Biochemist: The target is a GNAT family acetyltransferase from Eubacteriales.

Its sequence is: MEEAIFLPVLSHFENENFWTASGGRMRYRVDPVKGDEENPPSLTAQVWEGPWRLQDSTVEETKSFPMTEEGLEELRVWVMAWQQTINARPPRSLKETLQARDARRAELEEQSKEE

The starting minibinder is: SDALAEFIALIFIDAFMEPGEPDDDEGQEDLFKRLASEVLPEKSLKKIDFKKIYKKAKKKAKGNMKKQRKLLLKALKKAIKKAMSQ

The two are predicted to dock like this:
Amino acid sequence: MEEAIFLPVLSHFENENFWTASGGRMRYRVDPVKGDEENPPSLTAQVWEGPWRLQDSTVEETKSFPMTEEGLEELRVWVMAWQQTINARPPRSLKETLQARDARRAELEEQSKEE
Amino acid sequence: SDALAEFIALIFIDAFMEPGEPDDDEGQEDLFKRLASEVLPEKSLKKIDFKKIYKKAKKKAKGNMKKQRKLLLKALKKAIKKAMSQ
């Protein structure tokens, strides 16, 4: 049985606070997105395979949810599904994870040169 | 060796130094220790309280990320070298 994914209460995000944590080899981050006259407030979730922090990682998927109790629950279920998916993969060796980190850093360096 | 201790300290820093990450994410520390066991004996890794070292450096740096990184590197290298000698 997978560990339950913890998420702060909705008011945490309503107060413009983000959240990031992990579930085994899965890591995730949730950012509040402030609404305006045309767009209701939302939650943006990103998932990636650890061990590295977001800036050194390739995001598996980014998804938006309404900033509501229902949207937060949908987000939790979505993150739990990614937790199951990522943790079902064969574990990567330290060498493999370092190679992925270095490849990602090289991609970002190339992107900054094009700007 | 000093080089090995620095390598392990740097990969810890790259895994953990994200602003706003919760102090008590035990899953992340366990993942790091599992990977680090490929280059250090698990017995040695158990002697190191990575969470305590991280929290102490973060508190002392008071939000200065360059200072936090420097403090972390120094403290981690020292702890890893000590664990390797025992």

Structural biologist: The structures, and every verdict on whether binding rises, falls or holds, are computed rather than measured.

Biochemist: What does I11T do in the binder's first helix?

Structural biologist: I11 rests against the target's W52 and L94. The substitution is computed to be unfavorable. No reliable binding pose emerges, probably because threonine is too small and polar to cover these hydrophobic side chains.

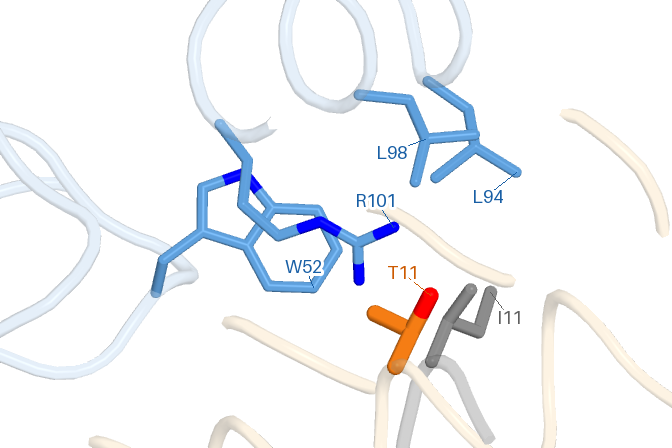
I11T is shown with the old side chain in gray, the new one in orange and target residues W52, L94, L98 and R101 in blue. In every panel, a dashed line is a polar contact in that particular model; the text follows the consensus of the predictions, so the two can differ.

Biochemist: And L35I, in the second helix?

Structural biologist: L35 lies against target P51 and L94. Predicted affinity is lower, and the binder's placement becomes uncertain. Isoleucine is also hydrophobic, so its branching next to the backbone may be what fits poorly.

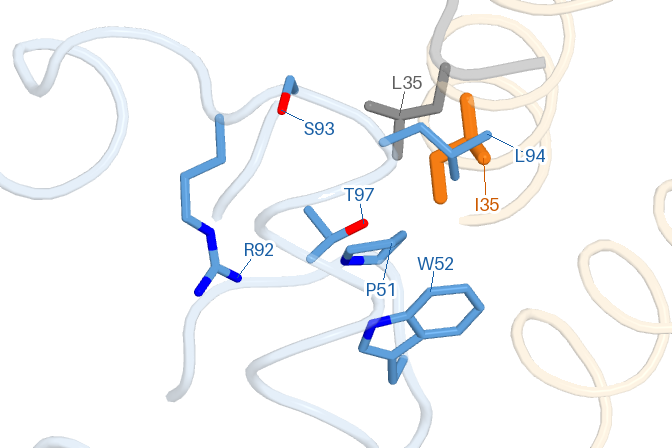
L35I is overlaid on the earlier design's pose, near target P51, S93, L94 and T97.

Biochemist: What about P22A, in the loop between those helices?

Structural biologist: P22 touches target W19 and T20. The change is predicted to be neutral, so proline stays. Alanine keeps the T20 contact and gives up W19, which suggests that the ring is dispensable here.

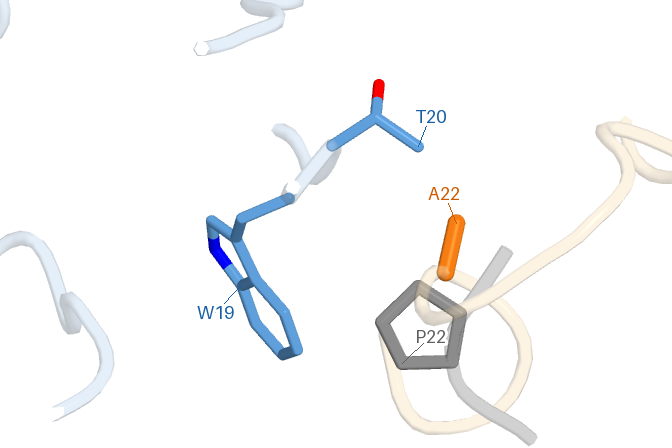
P22A appears beside target W19 and T20.

Biochemist: How does Q28E fare?

Structural biologist: Q28, in the second helix, leans on target R27, hydrogen bonds to the backbone of target P51, and uses its own backbone to bond with target S22. The modelled interface deteriorates. No dependable pose remains, perhaps because glutamate keeps glutamine's reach but brings a charge and cannot donate a hydrogen bond to a backbone carbonyl.

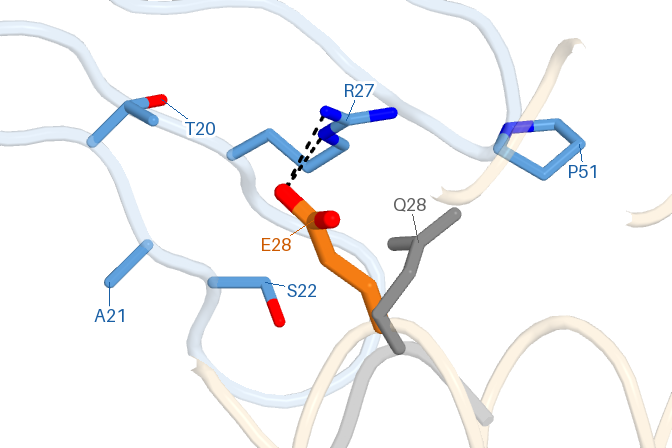
Q28E is shown with target S22, R27 and P51.

Biochemist: What happens with E18F?

Structural biologist: E18 sits in the binder's loop, against target R53. The substitution is expected to reduce affinity sharply. The variant cannot be placed with confidence; a bulky, uncharged ring plausibly suits this arginine-bearing surface less well than a flexible acid.

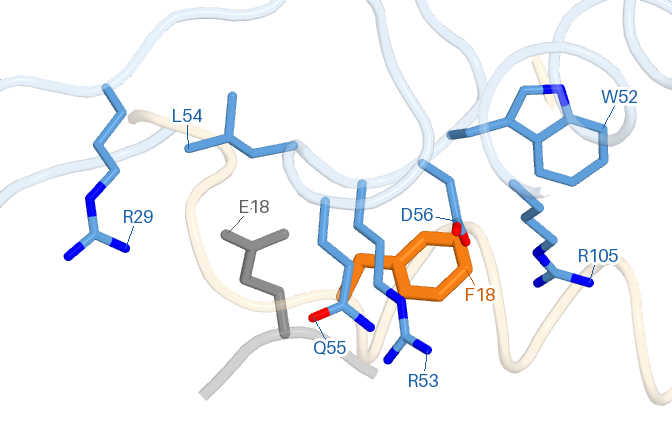
E18F is laid onto the earlier design's pose, near target R29, R53 and L54.

Biochemist: What does Q28D give?

Structural biologist: It replaces the same glutamine that meets target S22, R27 and P51. Predicted affinity is essentially unchanged, and the starting design is retained. Aspartate only grazes target S22 and G24, and binder E21 loses its salt bridge to target R27. The shorter acid may keep its charge out of the spot where glutamate would put it.

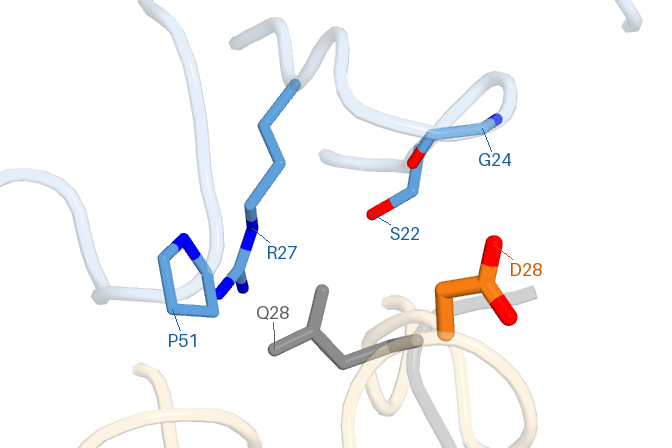
Q28D is drawn among target S22, G24, R27 and P51.

Biochemist: And D14N, in the first helix?

Structural biologist: D14 touches target W52 and forms salt bridges with target R101 and R105, though it also lies near the target's acidic D56. The change is predicted to be strongly deleterious, leaving no credible pose. Asparagine is similar in size but neutral, so the attraction to the arginines probably outweighs any repulsion from D56.

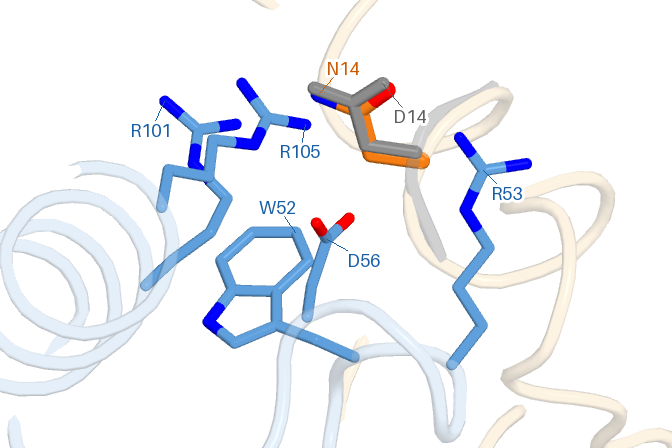
D14N is superimposed on the earlier design's pose, with target W52, D56, R101 and R105.

Biochemist: How about L35F?

Structural biologist: This exchanges the leucine resting on target P51 and L94. It is computed to be unfavorable, and the binding arrangement is unresolved. Together with the isoleucine variant, it suggests that this site selects for shape as well as hydrophobicity.

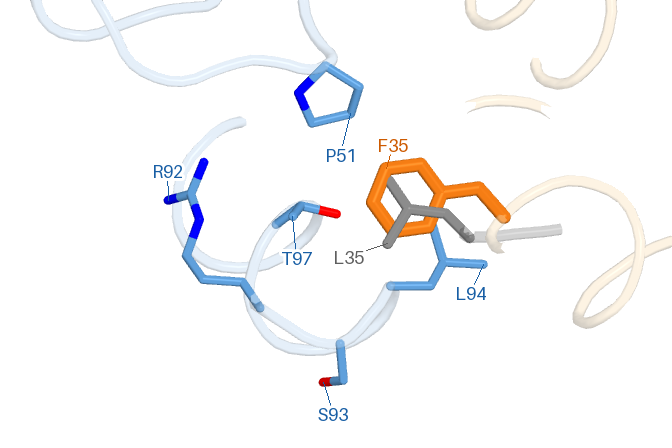
L35F appears with target P51, S93, L94 and T97.

Biochemist: What comes of Q28N?

Structural biologist: Again the starting point is glutamine, contacting target S22, R27 and P51. Predicted affinity is higher, making this the best design so far. N28 rests on target R27, while binder E21 loses its salt bridge to that arginine. The contacts do not explain the gain, though a short, neutral amide may fit the space more easily.

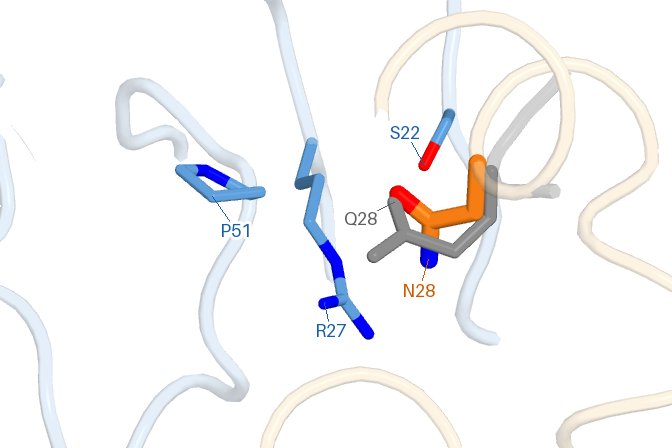
Q28N is shown beside target S22, R27 and P51.

Biochemist: With N28 carried forward, what does L35I do?

Structural biologist: L35 now touches target T97 as well as P51 and L94. The modelled interface deteriorates severely, and no trustworthy pose is found. Isoleucine fares poorly in both backgrounds, which strengthens the case for leucine's shape.

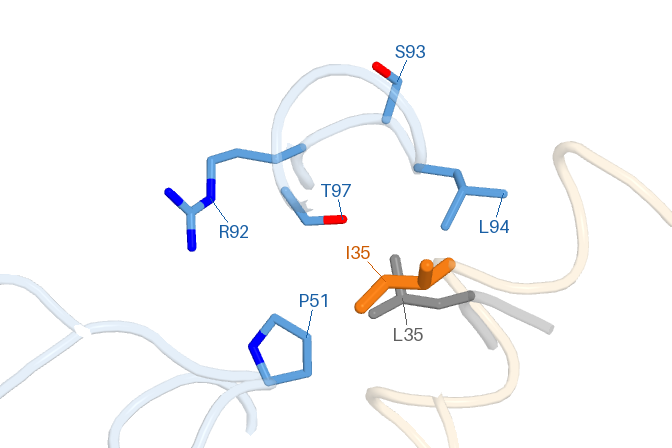
L35I is drawn against target P51, L94 and T97.

Biochemist: And D25A, in the loop?

Structural biologist: In the best design so far, D25 contacts target A21 and forms a salt bridge with target R27. Predicted affinity is much lower. The binder has no well-defined position, likely because alanine cannot supply the polar interactions that tether this loop.

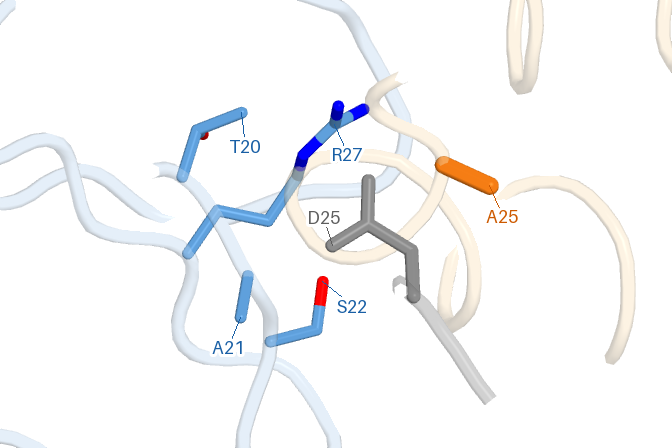
D25A is overlaid on the earlier design's pose, beside target A21, S22 and R27.

Biochemist: What about E21Q and Q68M together?

Structural biologist: Loop residue E21 currently touches target F18, while Q68, in the fifth helix, has no consistent target contact. The pair is predicted to be beneficial, and both are kept. Q21 hydrogen bonds to target R27, and M68 makes no steady contact. Elsewhere, binder L35 picks up target S93, binder I11 loses target L94, and binder D14 comes near the like-charged target D56. The new hydrogen bond could help, but the effects of the two substitutions cannot be separated.

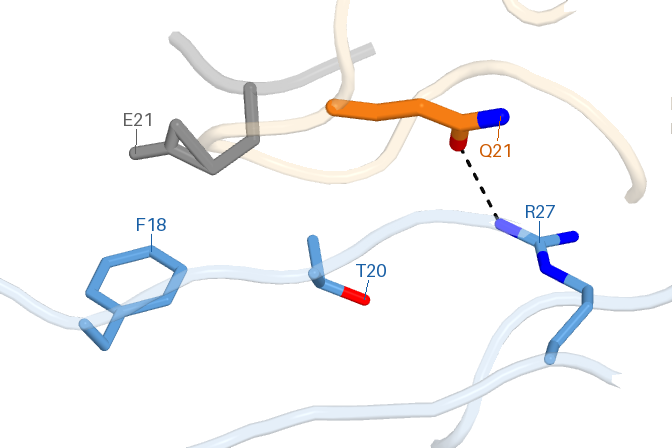
E21Q appears with target F18, T20 and R27.

Biochemist: How does L31I turn out?

Structural biologist: L31, in the second helix, nestles against target R25, G50 and P51. The substitution is computed to be highly unfavorable. No convincing pose survives; as at binder position 35, moving the branch toward the backbone may spoil a close fit around target P51.

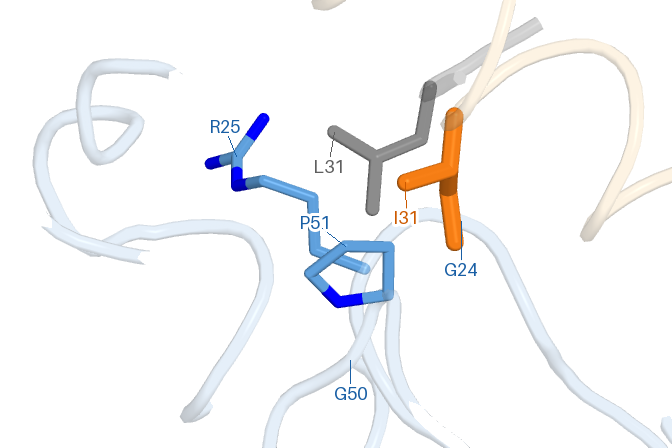
L31I is shown with target G24, R25, G50 and P51.

Biochemist: And A36V, further along that helix?

Structural biologist: A36 has no persistent contact with the target. The change is expected to enhance affinity and joins the best design so far. Valine makes no such contact either, so the contacts offer no explanation. An effect on the binder's own packing is one possibility.

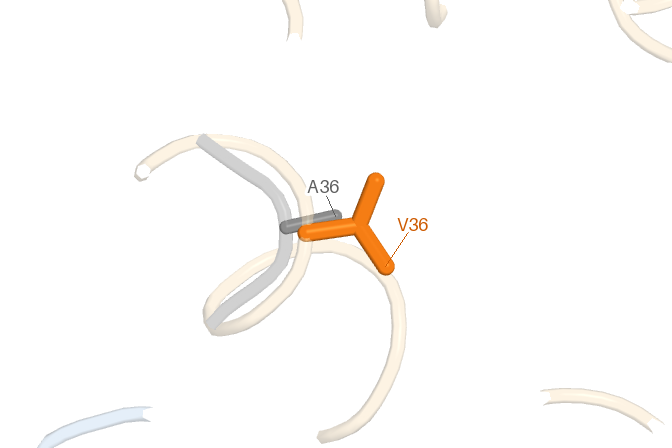
A36V is shown with no target residue close enough to draw.

Biochemist: What does N28E do in this background?

Structural biologist: N28 now touches target R27 and P51 and hydrogen bonds to the P51 backbone. Predicted affinity is far lower, with no reliable placement. This echoes Q28E: a long acid seems ill suited to a site where an amide can donate a hydrogen bond.

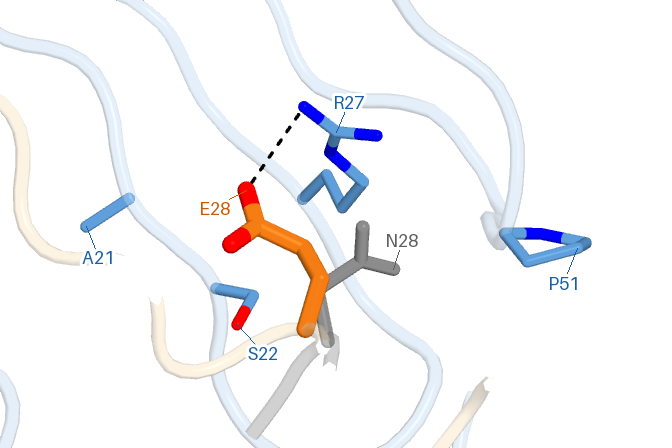
N28E is drawn near target A21, S22, R27 and P51.

Biochemist: And N28H?

Structural biologist: It replaces that same asparagine against target R27 and P51, and is predicted to be deleterious. Yet histidine keeps the bond to the P51 backbone, touches and hydrogen bonds to R27, and bonds through its own backbone to target S22. Binder D25 also gains a bond to the S22 backbone. However, binder D14 loses a salt bridge to target R53, and binder L35 loses target S93. Accommodating the ring may cost more elsewhere than it gains locally.

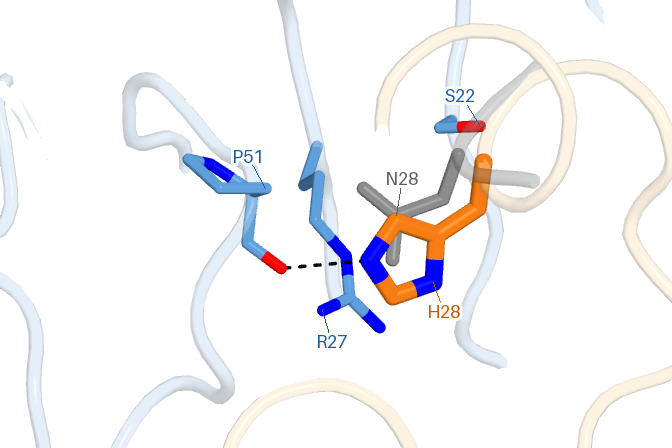
N28H appears beside target S22, R27 and P51.

Biochemist: What is the effect of E38F?

Structural biologist: E38, in the second helix, lies against target S93 and L94 and hydrogen bonds to the L94 backbone. The substitution is expected to reduce affinity greatly. The pose becomes uncertain, probably because phenylalanine cannot accept that bond at the start of a target helix.

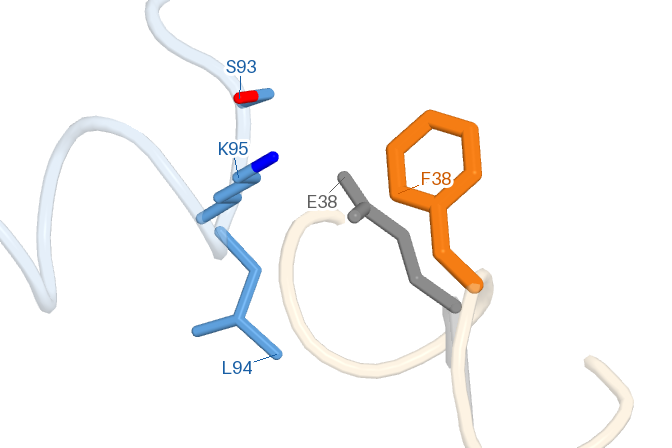
E38F is shown with target S93, L94 and K95.

Biochemist: How about E29Y?

Structural biologist: E29, also in the second helix, has no stable target contact. The modelled interface improves, and the substitution is kept. Tyrosine does not steadily engage the target either, but binder D25 now touches target S22 and hydrogen bonds to its backbone. The benefit may be indirect, through the positioning of the neighboring loop.

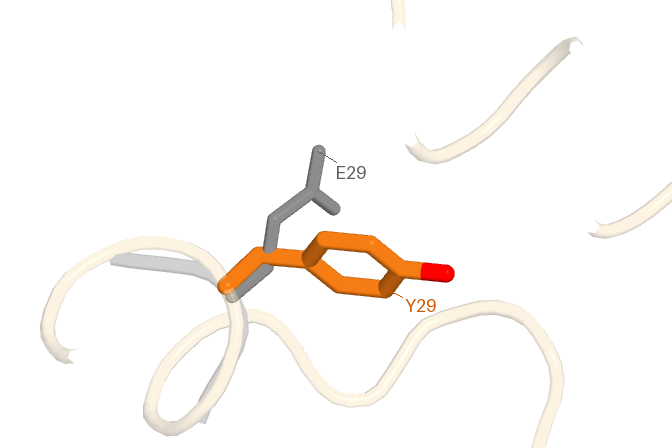
E29Y is shown without target residues, as none is near enough to draw.

Biochemist: Which design is best overall?

Structural biologist: The one carrying E21Q, Q28N, E29Y, A36V and Q68M. Its predicted affinity is much higher than the starting design's, and its interface is modelled with confidence.

Its sequence is: SDALAEFIALIFIDAFMEPGQPDDDEGNYDLFKRLVSEVLPEKSLKKIDFKKIYKKAKKKAKGNMKKMRKLLLKALKKAIKKAMSQ

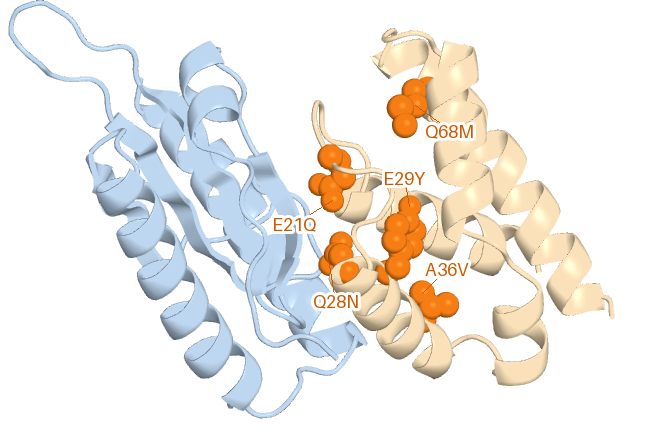
The final complex shows the target in pale blue, the binder in pale orange and the side chains that differ from the start as orange spheres.

Biochemist: So what does this target want from a binder?

Structural biologist: The predictions favor a closely fitted hydrophobic patch. Binder F7 covers target L94 and L98, binder I11 and A15 meet target W52, and binder L31, L35 and V39 line the surface around target P51 and L94. Isoleucine is preferred over threonine at binder position 11, and leucine is preferred at 31 and 35. Positions 7, 15 and 39 are unvaried, so their role rests on contacts alone.

Around that patch, the predictions favor acidic anchors: binder D14 against target R53, R101 and R105, binder E18 against target R29, binder D25 at target S22, and binder E38 at the backbone of target L94. A short, neutral amide does best at binder position 28, beside target R27 and P51. Valine at 36 and tyrosine at 29 appear to help indirectly, Q21 and M68 are supported only as a pair, and position 22 tolerates alanine.

The binder changes they disfavor are isoleucine at 31 or 35, phenylalanine at 18, 35 or 38, removal of the acid at 14 or 25, and glutamate or histidine at 28. As histidine shows, extra local hydrogen bonds need not raise predicted affinity, so a substitution has to be weighed across the whole interface.